# Side-chain chemistry of a minibinder for an XRE family transcriptional regulator

This site on an XRE family transcriptional regulator mixes aromatic rings with hydroxyl groups and charged side chains, many of them basic. A binder has to cover the nonpolar surfaces while finding partners for the polar groups it cuts off from water.

Target sequence: MYKEIETPAIAKKRYYFKKGYRQVTIAQKDEVRKNLMSALNITRYTYFSHLLNNGIVDITMSKYEVITHILQKYGVTDIWDIVPEDQKI

Starting sequence of the 91-residue minibinder: SMLAKLARELREVEREVAAKYPEFPDAVEAFKADIREVARELIRGTGGRISRTELRRFMDFLRSYAPRHFARVRARARGEPPPSGRELITN

Folding the sequences together gives this model.
Amino acid sequence: MYKEIETPAIAKKRYYFKKGYRQVTIAQKDEVRKNLMSALNITRYTYFSHLLNNGIVDITMSKYEVITHILQKYGVTDIWDIVPEDQKI
Amino acid sequence: SMLAKLARELREVEREVAAKYPEFPDAVEAFKADIREVARELIRGTGGRISRTELRRFMDFLRSYAPRHFARVRARARGEPPPSGRELITN
């Protein structure tokens, strides 16, 4: 009985903060990018761009909170798009 | 291992870029150095635990990024304004 039941796939979520980042004013964009990269321990812009465009699968609570807090300091509250990871089949 | 697969796929991208943009050898070498460091940051950011799905998305990103990057390199070499690529995600 129990042996024939497959463990159901746990739906993963992909977290995008690009929507929030785009709301930062042009005058503040460089500062916000620098703060985000520093808080995430990112030194290469290309990697930051990868995270921004592809989102973060199953983001840790600490990363979620630090991105949220940095963007909130610049007046951005509608930060996240959270979508199911495509795990069909 | 997934780290070995990452290293192999990076070398493939490096070869593709060198073959595709032989007119910009300095930019090709700079791009190779950059994606090696970016991969190091991926390893660091994932704690060395890179899923197959995450590796695929990363490599797809690098392959889509390369032509946009070299379009900017080409425009700069011609003294033209950069194309509308959004490296900084400002718009």
């Amino acid at each position: 009985m129990y042996k024939e039941i497959e463990t159901p796939a746990i739906a993963k979520k992909r977290y995008y903060f690009k929507k929030g980042y785009r709301q930062v004013t042009i005058a503040q964009k460089d500062e916000v990018r620098k703060n985000l990269m520093s808080a995430l321990n990112i030194t290469r812009y290309t990697y930051f761009s990868h995270l921004l465009n592809n989102g973060i699968v199953d983001i840790t609570m600490s990363k979620y909170e630090v991105i949220t807090h940095i963007l909130q300091k610049y007046g951005v509250t509608d930060i996240w798009d959270i979508v199911p990871e495509d795990q069909k089949i | 291992s997934m780290l070995a697969k990452l290293a192999r796929e990076l070398r493939e991208v490096e070869r593709e870029v060198a073959a595709k943009y032989p007119e910009f050898p300095d930019a090709v070498e700079a791009f190779k150095a950059d994606i090696r460091e970016v991969a190091r940051e991926l390893i660091r950011g994932t704690g060395g635990r890179i899923s197959r799905t995450e590796l695929r998305r990363f490599m797809d990103f690098l392959r889509s990024y390369a032509p946009r990057h070299f379009a900017r390199v080409r425009a700069r070499a011609r003294g033209e304004p950069p194309p509308s690529g959004r490296e900084l995600i400002t718009n």

All structures and binding effects here were predicted by a model, and experiments might show otherwise. Each mutant carried one replacement and was compared with the working design, the best sequence up to that point.

## Helix 4 at the edge of the site

G85I replaced a binder glycine in helix 4 that had no lasting contact with the target. The mutant outperformed the starting sequence in silico and became the working design. Ile85 only grazed target Ile26, too little to explain the gain. Removing a flexible glycine may have steadied the helix.

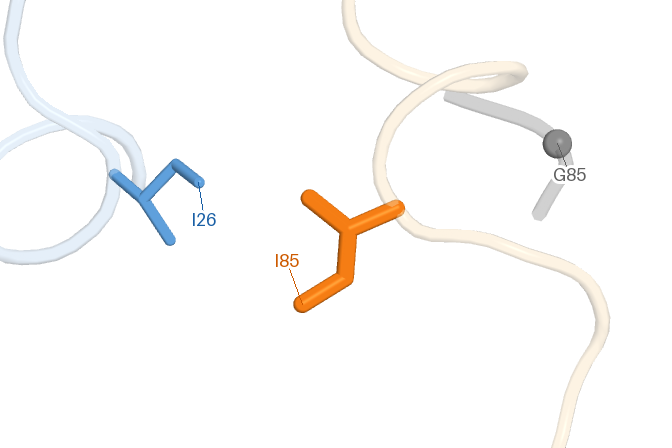
G85I near target Ile26, with the old binder laid onto the new pose, the old side chain in gray, the new in orange and the target in blue. Throughout, dashed lines are the polar contacts of just the one model drawn; the description keeps to bonds found in a majority of the models.

## Helices 2 and 3 against target Arg44, Thr46 and His50

Binder Asp34, in helix 2, formed a salt bridge with target Arg44 and a hydrogen bond with target Thr46. D34W scored far below the working design. The model could no longer place the binder with confidence, probably because a bulky, neutral indole could not reproduce the pairing of a small carboxylate.

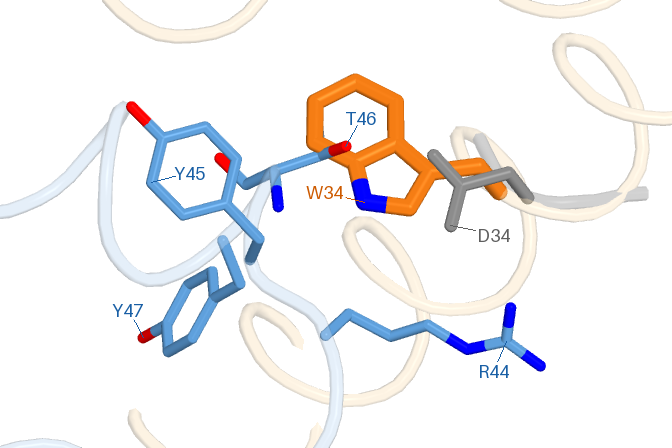
D34W laid onto the earlier design's pose, with target Arg44, Tyr45, Thr46 and Tyr47.

In helix 3, F58I removed the binder ring that lay against target His50. This mutant underperformed by a wide margin in silico, and no reliable binding arrangement emerged. Isoleucine is also hydrophobic, so the missing feature was likely the flat aromatic face.

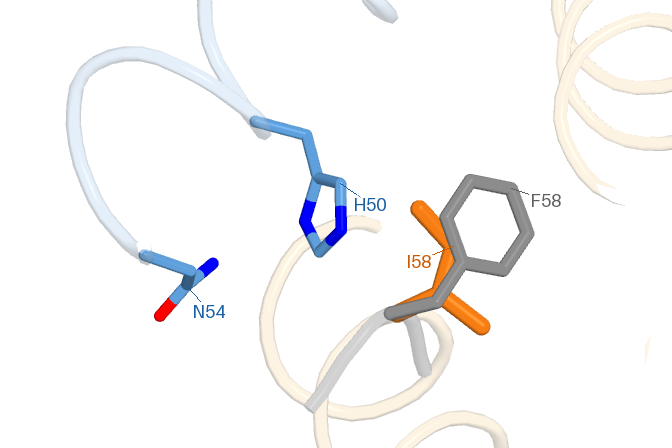
F58I beside target His50 and Asn54.

E37D shortened a helix 2 glutamate that rested against target Arg44. The mutant scored below the working design. Asp37 still touched that arginine, but binder Arg57 lost its packing against target Asn54. The local contacts did not explain the decline, although aspartate's lower preference for helices may have contributed.

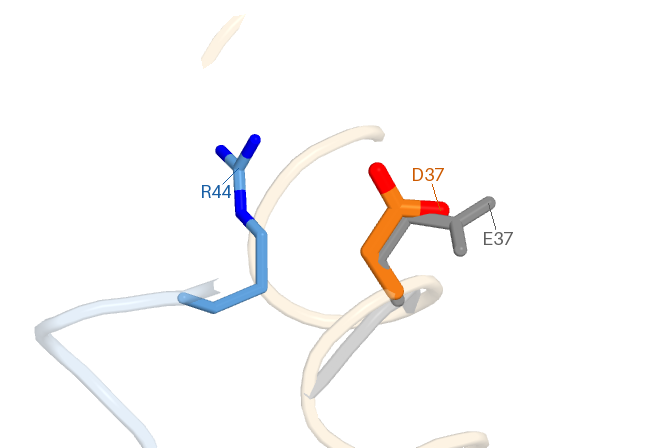
E37D beside target Arg44.

## The flanks near target Arg22 and Arg14

Binder Ile89, in helix 4, leaned on target Arg22. With I89M, the design scored about level, and isoleucine was retained. The more flexible methionine lay against target Tyr21 instead, apparently exchanging one contact for another of similar value.

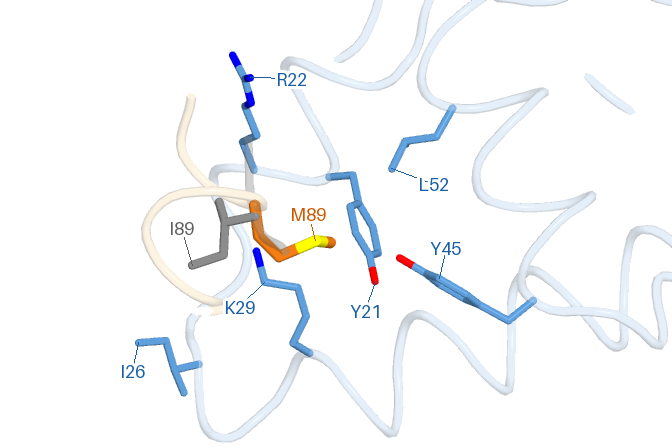
I89M among target Tyr21, Arg22, Ile26, Lys29, Tyr45 and Leu52.

E54D trimmed a helix 3 glutamate that formed a salt bridge with target Arg14 and sat near the like charge of target Glu85. It underperformed the working design in silico. Asp54 kept both relationships, so the contacts gave no clear cause. Poorer bridge geometry or a less stable helix was possible.

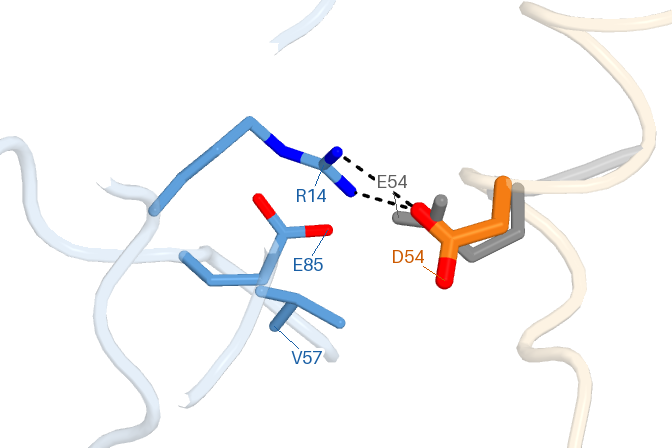
E54D with target Arg14, Val57 and Glu85.

Binder Arg52, also in helix 3, touched the target's C-terminal Ile89. R52K made no appreciable difference in silico and was not kept. Lys52 preserved the charge but found no regular partner, suggesting that this peripheral contact contributed little.

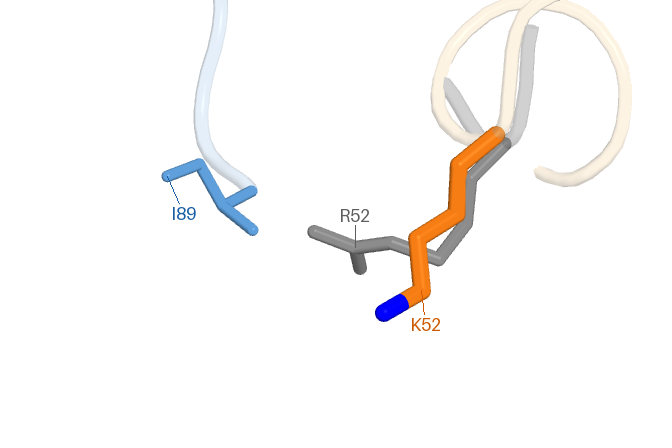
R52K near target Ile89.

## The face formed by helices 2 and 3

F58T put a small polar side chain where binder Phe58 met target His50. The mutant scored far below the working design and yielded no dependable complex. Like isoleucine, threonine branches close to the backbone and lacks a ring, so it probably suited neither the helix nor the histidine contact.

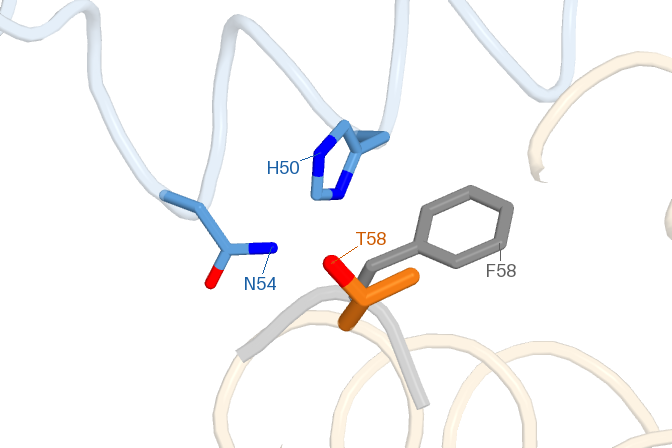
F58T beside target His50 and Asn54.

D34Q substituted a longer, neutral amide for the binder carboxylate that engaged target Arg44 and Thr46. In silico it underperformed severely, leaving the binder's position uncertain. Glutamine can form hydrogen bonds but not a salt bridge. Together with D34W, this suggested that the position needed negative charge, short reach or both.

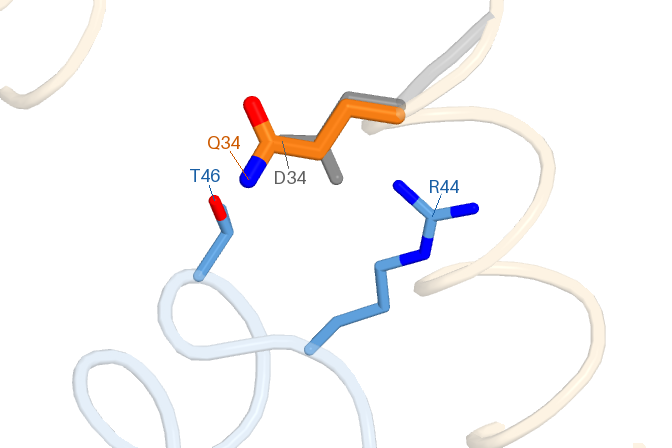
D34Q laid onto the earlier design's pose, with target Arg44 and Thr46.

F58Y added a hydroxyl to the binder ring facing target His50. It roughly matched the working design in silico, and Phe58 stayed. Tyr58 preserved the histidine contact, although binder Glu41 lost its hydrogen bonds to the target's Thr43 side chain and the backbone of Thr43 and Arg44. The contrast with isoleucine and threonine pointed to the ring as the useful feature.

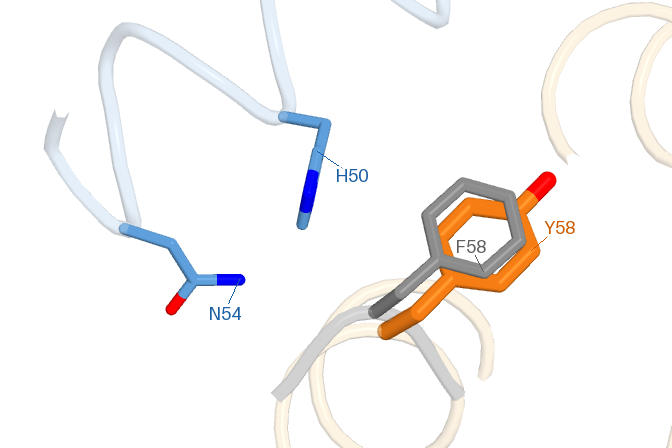
F58Y beside target His50 and Asn54.

Binder Arg57 lay against target Arg14 despite their shared positive charge. It also hydrogen-bonded to target Tyr16 and met target Asn54 through packing and a backbone hydrogen bond. The charge reversal R57E scored far below the working design. Glu57 gained a salt bridge with target Arg14, but gave up the other contacts and sat near the negative target Glu85.

The binder also shifted. Its Phe58 reached target Tyr47, its Leu42 left that ring, and its Asp34 and Val38 lost contacts with target Thr46. The new salt bridge apparently could not repay the disruption across both helices.

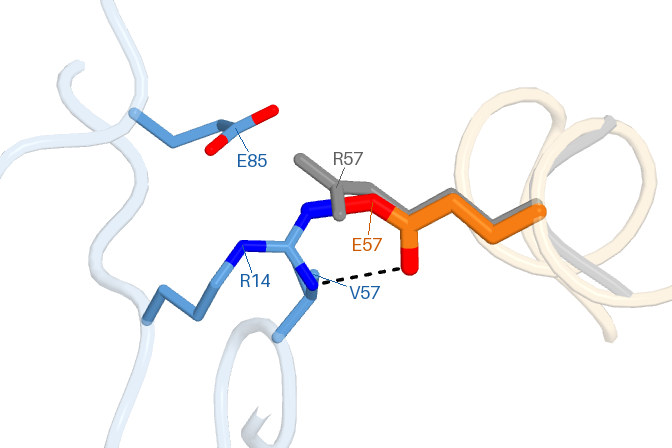
R57E with target Arg14, Val57 and Glu85, the old binder laid onto the new pose.

V38H enlarged a helix 2 valine nestled among target Arg44, Thr46 and Tyr47. The mutant underperformed heavily in silico, and the model found no convincing way to seat it. A polar imidazole was probably too large, or too costly to bury, in a space that suited valine.

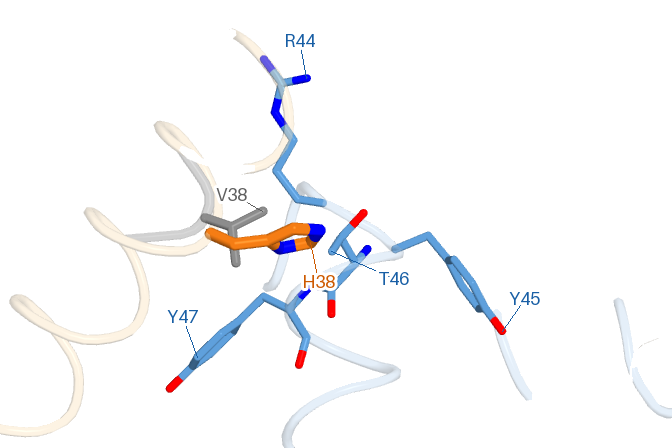
V38H laid onto the earlier design's pose, with target Arg44, Tyr45, Thr46 and Tyr47.

## Helix 3 along target Thr46 and Ser49

Binder Tyr65 both touched and hydrogen-bonded to target Thr46. Y65K scored on a par with the working design and was not carried forward. Lys65 had no persistent target contact, and binder Arg57 stopped packing against target Asn54. The tyrosine's interactions therefore seemed dispensable in this design.

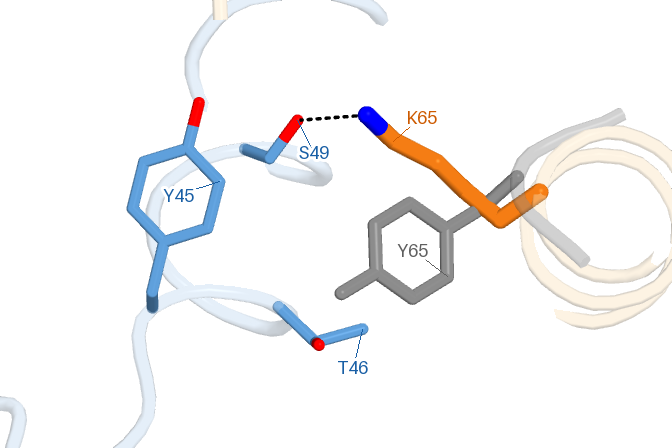
Y65K near target Tyr45, Thr46 and Ser49.

F61H exchanged the binder phenyl ring covering target Ser49 and His50 for an imidazole. The mutant scored above the working design and took its place. His61 kept both packing contacts and added hydrogen bonds to target Ser49 and to the backbone of target Thr46 and His50. A ring that could also satisfy polar groups likely suited this surface better, even though binder Asp34 lost its hydrogen bond to target Thr46.

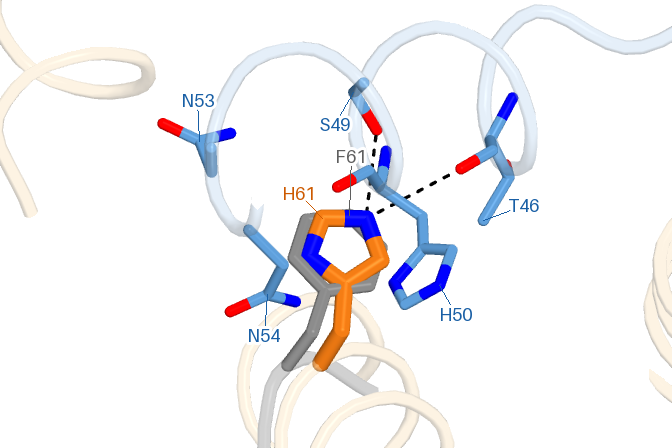
F61H with target Thr46, Ser49, His50, Asn53 and Asn54.

## The contact surfaces of helices 4 and 3

R86E reversed the charge of a helix 4 arginine that had no settled partner on the target. It outperformed G85I/F61H in silico and was carried forward. Glu86 formed a salt bridge with target Arg33, hydrogen-bonded to target Tyr21, and lay against that tyrosine and target Lys29. These interactions presumably outweighed repulsion from nearby target Asp30. Elsewhere, binder Asp34 regained its bond to target Thr46, while binder Tyr65 and Ile85 picked up contacts with target Ser49 and Tyr45, respectively.

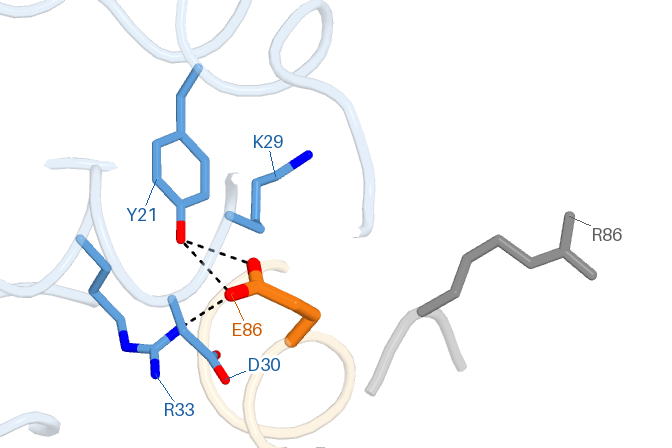
R86E with target Tyr21, Lys29, Asp30 and Arg33, the old binder laid onto the new pose.

F58T was then made in G85I/F61H/R86E, again removing the ring that met target His50. It scored below the working design, though by less than before. Thr58 barely reached the histidine. Binder Val38 and Glu41 lost packing against target Arg44, and Glu41 also against target Ile42. In exchange, binder Arg57 bonded to target Tyr16 and binder Ile89 met target Leu52. F61H/R86E may have cushioned the loss of the ring, but their separate shares were not tested.

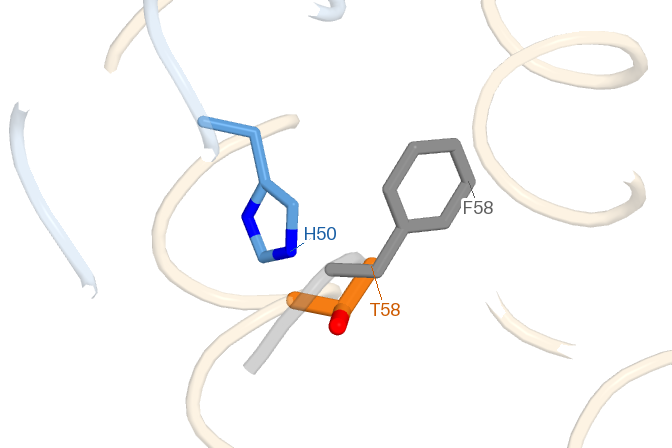
F58T beside target His50.

Y65F took the hydroxyl from the binder tyrosine that now rested on target Thr46 and Ser49. The computed result was essentially unchanged, and Tyr65 remained. Phe65 kept both contacts, so the hydroxyl seemed to add little, in line with the earlier tolerance of lysine.

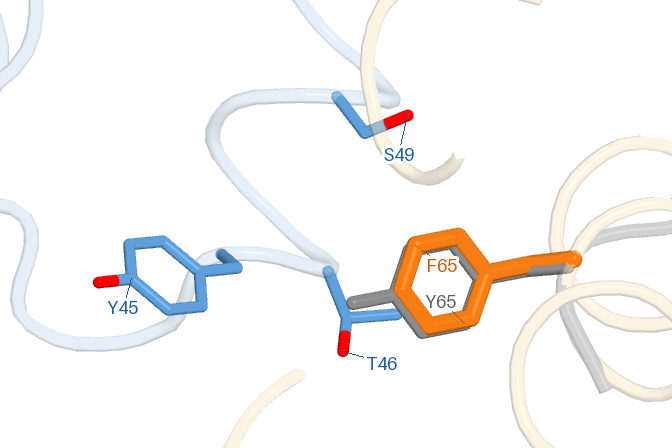
Y65F near target Tyr45, Thr46 and Ser49.

E86L put a hydrocarbon side chain in place of the binder glutamate that engaged target Tyr21, Lys29 and Arg33, close to target Asp30. The mutant underperformed in silico. Leu86 made no sustained contact, and binder Tyr65, Ile85 and Ile89 lost their packing against target Ser49, Tyr45 and Phe48, respectively. Since neither arginine nor leucine engaged this patch, the carboxylate probably helped hold helix 4 against it.

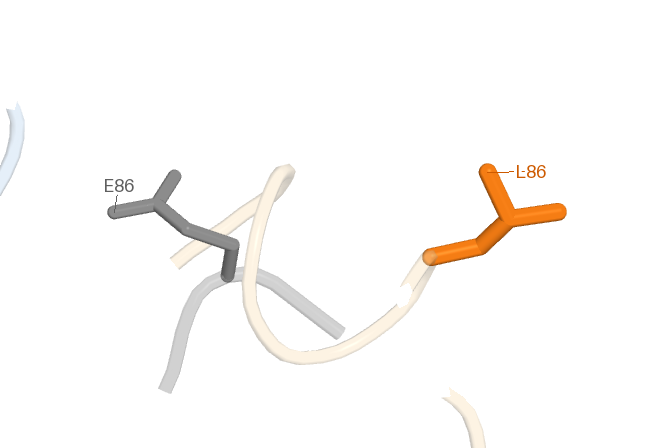
E86L, with the old binder laid onto the new pose.

H61L removed the binder imidazole that hydrogen-bonded to target Thr46, Ser49 and His50 and lay against the latter two. This mutant scored far below the working design. Leu61 retained only the packing against target His50. Binder Asp34 lost its bond to target Thr46, and binder Glu54 moved away from target Val57 and Glu85. Alongside F61H, this suggested that hydrophobic packing alone served the position less well than a ring able to form hydrogen bonds.

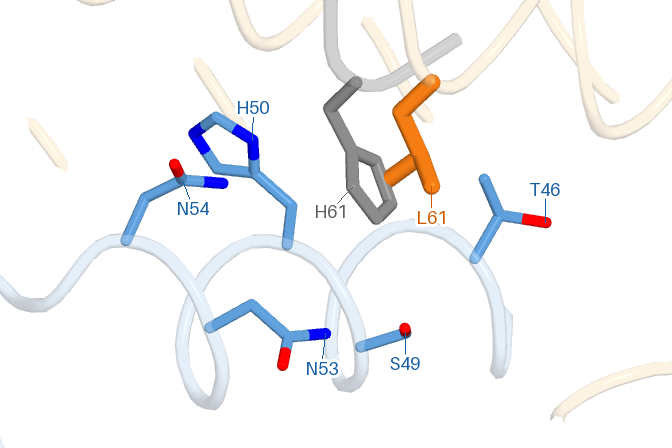
H61L with target Thr46, Ser49, His50, Asn53 and Asn54.

## The interface as a whole

The best design was G85I/F61H/R86E, which scored far above the starting sequence and had a confidently predicted interface. In that complex, binder Ile85 lay against target Arg33 and Tyr45.

Final sequence: SMLAKLARELREVEREVAAKYPEFPDAVEAFKADIREVARELIRGTGGRISRTELRRFMDHLRSYAPRHFARVRARARGEPPPSIEELITN

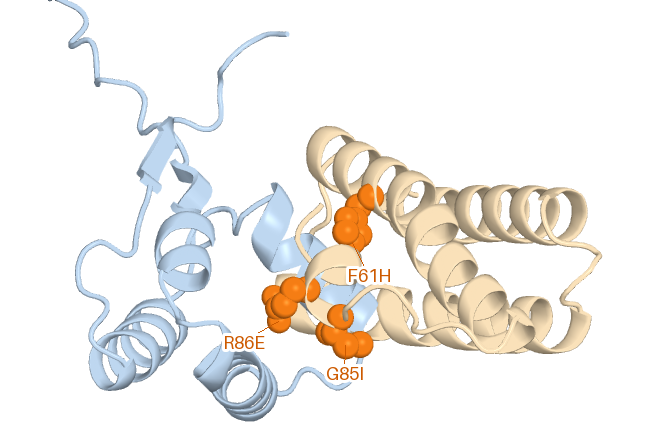
The final complex, with the target in pale blue, the binder in pale orange and the side chains of G85I/F61H/R86E as orange spheres.

On binder helix 2, the predictions favored a short acid at position 34 for target Arg44 and Thr46, a compact nonpolar residue at 38, and glutamate over aspartate at 37. Binder Glu41 and Leu42 also contacted the target but were never varied.

On binder helix 3, they favored phenylalanine or tyrosine at 58 against target His50, and histidine at 61 to pair with target Ser49 and the neighboring backbone. Glutamate was preferred to aspartate at 54, and arginine to glutamate at 57. On helix 4, they favored isoleucine over glycine at 85, and glutamate at 86 facing target Tyr21 and Arg33. Binder positions 52, 65 and 89 tolerated the replacements tried.

For predicted binding, the changes to avoid in the binder were adding bulk at 34 or 38, removing the acid at 34 or 86, removing the ring at 58 or 61, and shortening the glutamates at 37 or 54. Reversing the charge at 57 was also disfavored even though it created a salt bridge, so a new charge pair had to be weighed against all the contacts it displaced.